# Changing an antibody Fv against a nucleotidyltransferase domain protein

The target is a bacterial polymerase beta nucleotidyltransferase domain-containing protein: MSVPFSREHADIIKTILVRYPYSFFAFGSRVKGIHKTFSDLDLCYKEKIPDSVIATLLDDFEQSDLPFKVDIVAWQRCTPEFQQQIKNDLIPVETLWR

The starting antibody Fv is: VH: QVQLVQSGAEVKKPGASVKVSCKASGYTFTDYYMQWVRQAPGQGLEWMGEIYPESGNTEYTENFKDRVTMTRDTSTSTVYMELSSLRSEDTAVYYCARLDIGPFSLSYFGVWGQGTLVTVSS VL: DIQMTQSPSSLSASVGDRVTITCGASENIFFLLNWYQQKPGKAPKLLIYGADNLEDGVPSRFSGSGSGTDFTLTISSLQPEDFATYYCQNTFAFIYTFGQGTKVEIK

The predicted pose of the binder on its target:
Amino acid sequence: MSVPFSREHADIIKTILVRYPYSFFAFGSRVKGIHKTFSDLDLCYKEKIPDSVIATLLDDFEQSDLPFKVDIVAWQRCTPEFQQQIKNDLIPVETLWR
Amino acid sequence: QVQLVQSGAEVKKPGASVKVSCKASGYTFTDYYMQWVRQAPGQGLEWMGEIYPESGNTEYTENFKDRVTMTRDTSTSTVYMELSSLRSEDTAVYYCARLDIGPFSLSYFGVWGQGTLVTVSS
Amino acid sequence: DIQMTQSPSSLSASVGDRVTITCGASENIFFLLNWYQQKPGKAPKLLIYGADNLEDGVPSRFSGSGSGTDFTLTISSLQPEDFATYYCQNTFAFIYTFGQGTKVEIK
Repeated sequence: MSVPFSREHADIIKTILVRYPYSFFAFGSRVKGIHKTFSDLDLCYKEKIPDSVIATLLDDFEQSDLPFKVDIVAWQRCTPEFQQQIKNDLIPVETLWR
Repeated sequence: QVQLVQSGAEVKKPGASVKVSCKASGYTFTDYYMQWVRQAPGQGLEWMGEIYPESGNTEYTENFKDRVTMTRDTSTSTVYMELSSLRSEDTAVYYCARLDIGPFSLSYFGVWGQGTLVTVSS
Repeated sequence: DIQMTQSPSSLSASVGDRVTITCGASENIFFLLNWYQQKPGKAPKLLIYGADNLEDGVPSRFSGSGSGTDFTLTISSLQPEDFATYYCQNTFAFIYTFGQGTKVEIK
């Protein structure tokens, strides 16, 4: 797997996520190793997280210095077709900078 | 103290159904996925599927999807696993286990029930 | 689906021996592999999560390594209480498949 983030971008993502006591799983191009430098970061969560918390987290990413967007979806709200599409990509987001 | 307590051993005939319960205590029941795992005598562990108690949503493996039903009762903090059309090869210990997500968002089965022996004999 | 294959299926060893158990995944699962210990009549107990993280309360003689498709559990100096069956488990893709187990017996 190629390096999915610069150290600077990884540090921003870590700093934001540490404020939230929840677990996020990456999928999409950055997990597949086919991403571009500015490809979106796609995140999924499996546990229950209040929508207001997700909205706050998305705003934190939007206000950050990241040059790409962060998308967040709830596993339990995905259609079965979308679940099937992404499930073979899902890894803890921390795996991407370990 | 987090604890999963399962219902007692069962003896069934082929073609019958069995419903095993798993009562949770010591934590917020609806916050954690619950797993079911079986183990035939002298054999390994076989993951059967899971239920999310908050929603009741389930996922079953292909081997079991046609015969297993998982449900829950949030008022008693209990999950149930029902296996139908029992065969002799369904003789096994059935475990419930809680899915924990720990450091670095790593998942594992951190809390297990004591197991329930189901014997299917003609 | 993801298949997990352990080797060996069983082994005999003496107290003090170094024991190595391997687990192979049918596809890349990154570091998303756990190890469990099970003694007769008991539920499995977590030893190692995420390939190499030792669970609290597990003796330091247990260690895990590997990534991708090839993983190893090592017991550096086998103790009497370590005679048990060991299972690896995938967690990649929210699929929780176990290996078939490795029984560690007294020689």

Numbering is sequential along each chain. Antibody residues carry VH or VL, and all others belong to the target. Everything said here about binding comes from computed structure predictions rather than measurements.

In the starting model, target K46 meets VH Y33, VH E50, VL F94 and VL Y96, while nearby K48 meets CDR-H2. CDR-H3 reaches S23, P92 and E94, and the VL loops cover hydrophobic residues including F25, W75, L90 and I91.

## VH Y52K and VH S105Q

What happens when lysine and glutamine replace a tyrosine and a serine?

Result: The variant ranks far lower than the start, which remains the current lead. VH Y52 lies against K48 and hydrogen-bonds to its backbone, while VH S105 bonds to S23 and E94. The variant cannot be placed reliably. Repulsion from K48 or crowding by glutamine could be responsible.

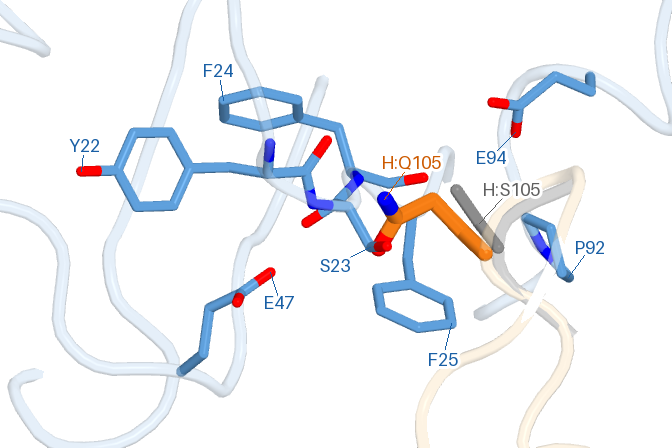
VH S105Q overlaid on the earlier pose near S23, F24 and E94, with the old side chain gray, the new one orange and target residues blue. Here and below, any dashes link polar atoms that lie close in one sampled model; a bond that most other predictions lack is treated as absent in the text.

## VH P103T

How does threonine fare in place of a CDR-H3 proline?

Result: It is predicted to strengthen binding and joins the current lead. Proline has no steady contact, and threonine only grazes S23. Elsewhere, VH I101 settles against K46 and E47, and VH D31 against K48. VH Y33 and VH Y52 lose their bonds to the target backbone, and VH E54 its packing against K48. Removing proline's constraint may let the loop seat differently.

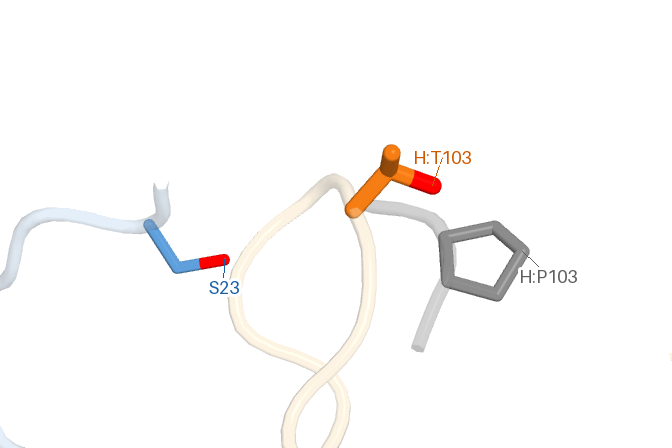
VH P103T beside target S23, with the old binder overlaid on the new pose.

## VH I101L and VL F94I

What follows from exchanging two hydrophobic residues for others?

Result: Much weaker binding is predicted, and neither change is kept. In the current lead, VH I101 touches K46 and E47, and VL F94 nestles among F25, K46, W75 and L90. No dependable pose emerges for the variant. Shape probably matters as well as hydrophobicity, though either change could be at fault.

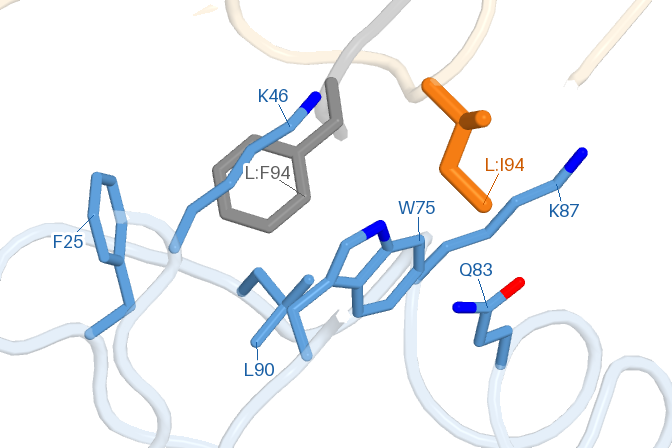
VL F94I overlaid on the earlier pose among target F25, K46, W75 and L90.

## VH E50D and VL F94M

What about a shorter acid paired with a flexible methionine?

Result: The pair is predicted to be strongly deleterious and is dropped. VH E50 forms a salt bridge with K46, the lysine that VL F94 also touches. Aspartate may fall short of it, and methionine lacks the ring's flat face, but the variant's placement is too uncertain to tell.

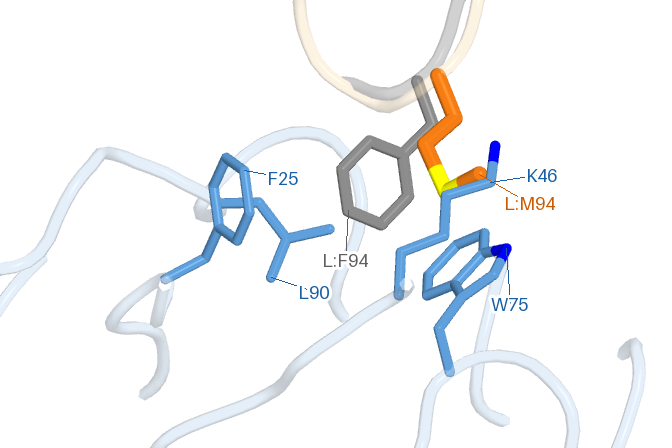
VL F94M superposed on the earlier pose, with target F25, K46, W75 and L90.

## VL Y96H

How does histidine compare with tyrosine in CDR-L3?

Result: This variant ranks far lower, so tyrosine stays. VL Y96 hydrogen-bonds to K46, whereas the histidine variant finds no convincing pose. The shorter side chain plausibly cannot reach the lysine's amino group.

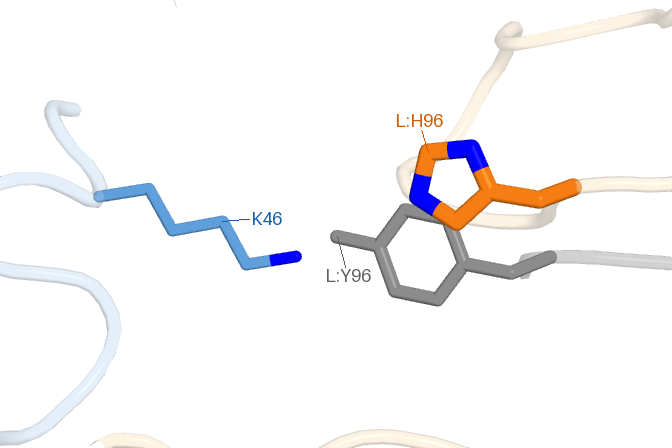
VL Y96H beside target K46.

## VH S55N

What does an amide do in place of a CDR-H2 hydroxyl?

Result: The change is predicted to boost binding and is carried forward. Serine has no lasting contact, but asparagine hydrogen-bonds to the backbone of Q76. That longer reach apparently outweighs the accompanying loss of the salt bridge between VH E54 and K48.

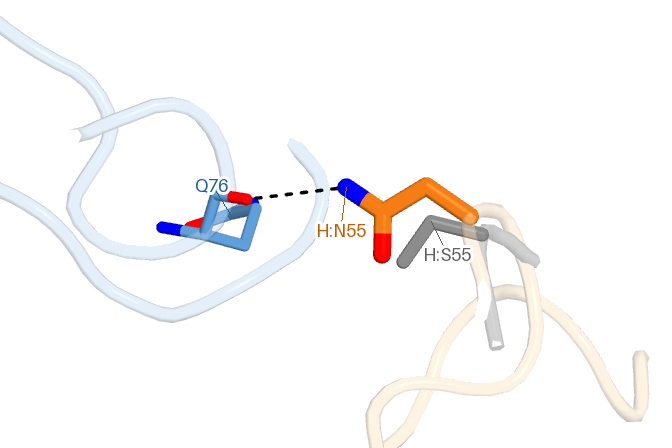
VH S55N beside target Q76.

## VL F31Y

Does adding a hydroxyl to this CDR-L1 ring matter?

Result: It is predicted to be neutral, and the current lead stands. Phenylalanine touches P92 and T95, while tyrosine keeps only P92. VL F30 picks up T95, which may compensate, although VH S105 also loses its bond to the F24 backbone.

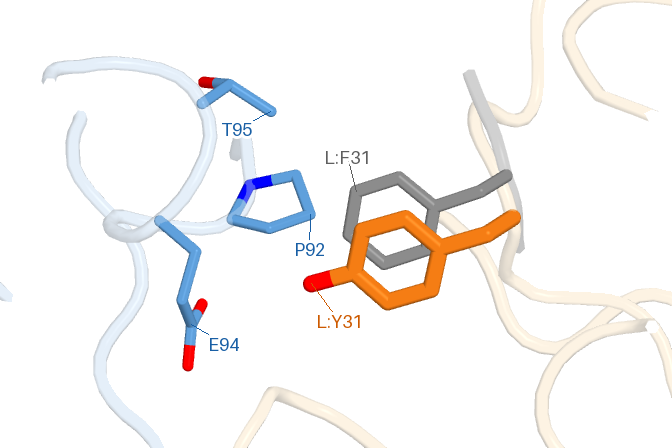
VL F31Y with target P92, E94 and T95.

## VH Y33Q

How does glutamine fare in place of a CDR-H1 aromatic?

Result: It is predicted to diminish binding sharply and is discarded. Tyrosine rests against K46, W75 and Q76, and glutamine trades that packing for a hydrogen bond to the K46 backbone. Neighbours shift too: VH E59 gains a bond to W75, but VH N55 loses its bond to Q76 and VH I101 leaves K46. The new contacts seem a poor substitute for a broad ring.

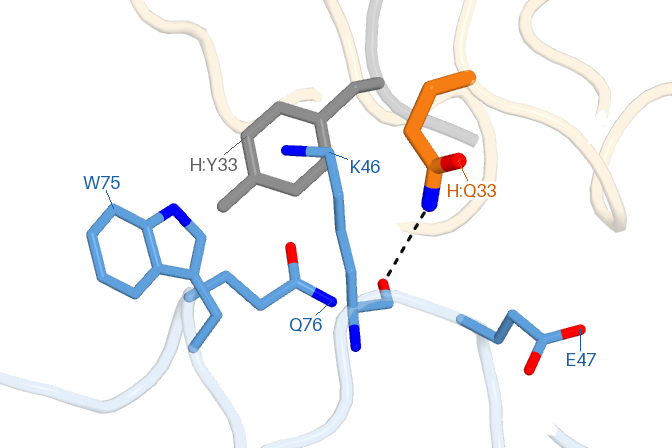
VH Y33Q with target K46, E47, W75 and Q76.

## VH S105I

What if this CDR-H3 serine becomes hydrophobic?

Result: The variant is predicted to bind far more weakly, so serine remains. In the current lead, VH S105 bonds to S23 through its own backbone, hydrogen-bonds to E94 and the F24 backbone, and fits against F25 and P92. Isoleucine yields no trustworthy pose, perhaps because it adds bulk and removes the hydroxyl.

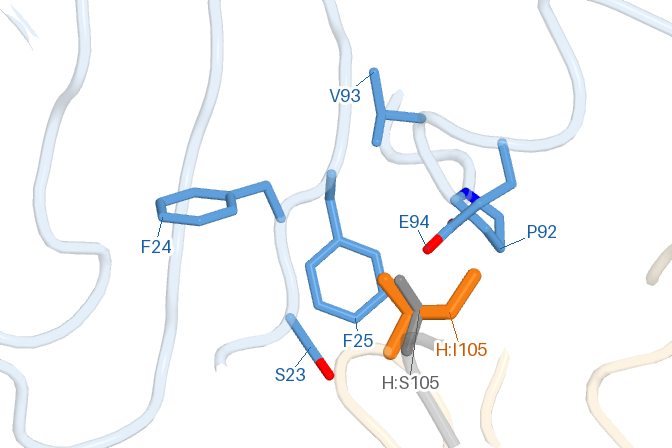
VH S105I overlaid on the earlier pose near target S23, F24, F25, P92 and E94.

## VL F94Y

What does an added hydroxyl do on this CDR-L3 ring?

Result: It is predicted to weaken binding greatly and is not adopted. Phenylalanine sits among F25, K46, W75 and L90, but the tyrosine variant has no well-defined placement. This largely nonpolar pocket may offer a hydroxyl neither room nor a well-placed partner.

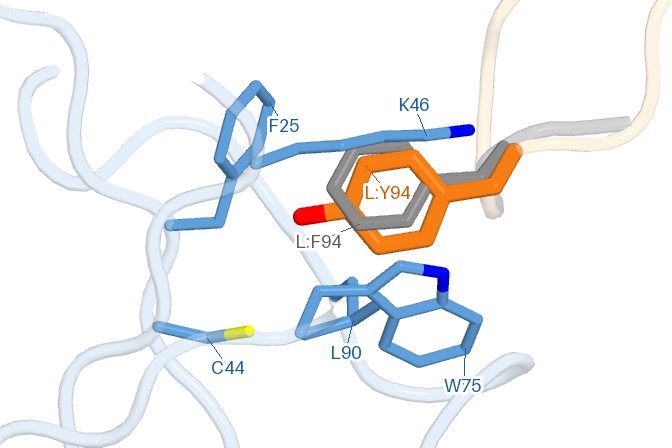
VL F94Y superposed on the earlier pose, with target F25, C44, K46, W75 and L90.

## VL I95V

Does trimming one carbon from the neighbouring isoleucine make a difference?

Result: The variant ranks about level with the current lead, which keeps isoleucine. VL I95 leans on K87, and valine only brushes it, suggesting that this contact contributes little.

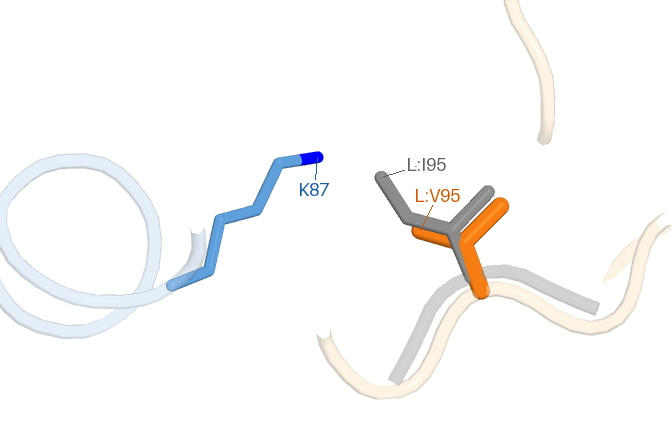
VL I95V beside target K87.

## VH S105K

How does a positive charge fare at this CDR-H3 position?

Result: Lysine is predicted to be highly deleterious and is set aside. It might in principle pair with E94, yet serine's network with S23, F24 and E94 gives way to an unreliable pose. As with isoleucine, excess size is a likely cause.

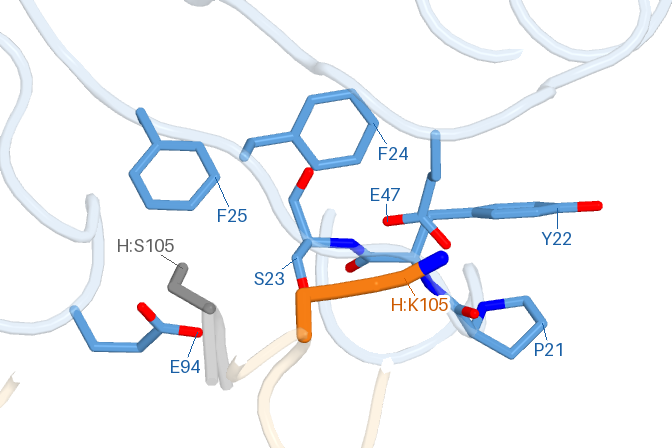
VH S105K overlaid on the earlier pose near target S23, F24, E47 and E94.

## VL F94V

What happens when a small branched side chain replaces the ring?

Result: Valine ranks far lower, and phenylalanine is retained. The variant cannot be positioned with confidence. Valine is probably too short to span F25, K46, W75 and L90. Taken with tyrosine, this points to a need for a close fit.

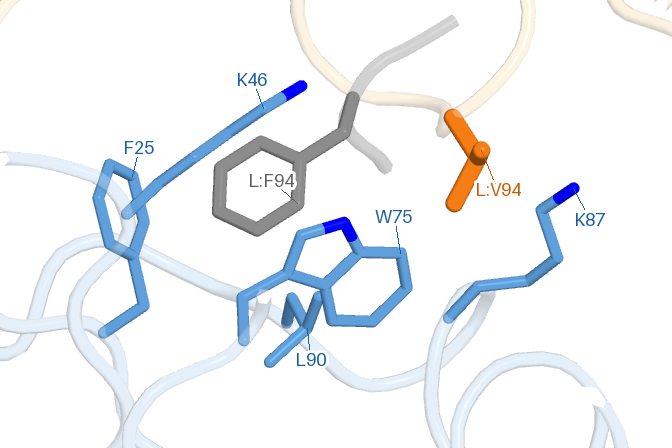
VL F94V superposed on the earlier pose among target F25, K46, W75 and L90.

## VH G102S

What comes of giving a CDR-H3 glycine a side chain?

Result: Predicted binding is essentially unchanged, and glycine stays. Both residues hydrogen-bond to S23 through their own backbone, which may explain why the small addition matters little.

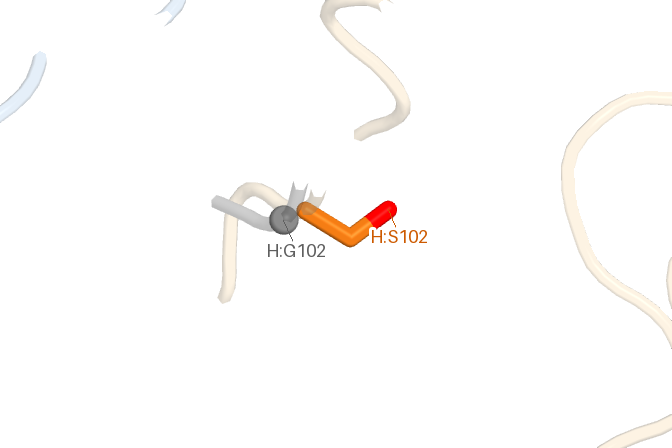
VH G102S, with no target residue close enough to be drawn.

## VH Y33W and VH F104P

How does a larger CDR-H1 ring combine with a CDR-H3 proline?

Result: The variant is predicted to bind more tightly and becomes the current lead. VH W33 keeps tyrosine's packing against K46, W75 and Q76 and adds a hydrogen bond to the K46 backbone. VH P104 touches E94, as phenylalanine does. VH T103 now reaches P21 and Y22, and VL F30 gains P92, while VL F31 loses T95. Tryptophan may unite packing with hydrogen bonding, and proline may reshape the loop, but neither is tested alone.

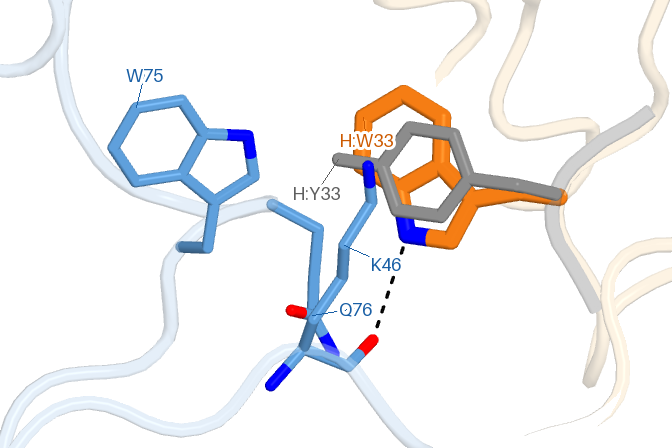
VH Y33W with target K46, W75 and Q76.

## The resulting design

The best design overall carries VH Y33W, VH S55N, VH P103T and VH F104P. It ranks far higher than the start, and its interface is predicted with moderate confidence.

Its sequence is: VH: QVQLVQSGAEVKKPGASVKVSCKASGYTFTDYWMQWVRQAPGQGLEWMGEIYPENGNTEYTENFKDRVTMTRDTSTSTVYMELSSLRSEDTAVYYCARLDIGTPSLSYFGVWGQGTLVTVSS VL: DIQMTQSPSSLSASVGDRVTITCGASENIFFLLNWYQQKPGKAPKLLIYGADNLEDGVPSRFSGSGSGTDFTLTISSLQPEDFATYYCQNTFAFIYTFGQGTKVEIK

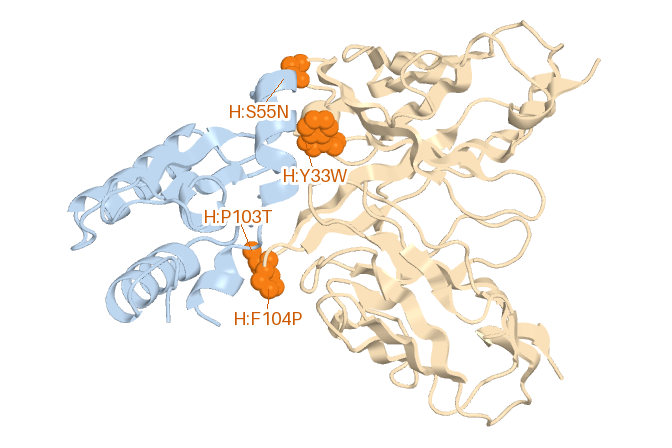
The whole final complex, with the target pale blue, the binder pale orange and side chains that differ from the start as orange spheres.

## What this target wants from a binder

The predictions favor surrounding target K46 with a glutamate at VH 50, a hydrogen-bonding tyrosine at VL 96 and a broad aromatic at VH 33. They favor phenylalanine at VL 94 for the pocket of F25, W75 and L90, and a small serine at VH 105 beside S23, F24 and E94.

Around that core, they prefer asparagine at VH 55 to reach the Q76 backbone, and threonine over proline at VH 103. Tryptophan at VH 33 and proline at VH 104 are supported only as a pair. Conservative changes at VL 31, VL 95 and VH 102 appear tolerated.

The models argue against enlarging VH 105, shrinking or hydroxylating VL 94, shortening VL 96 to histidine, or giving up the VH 33 ring for a hydrogen bond alone.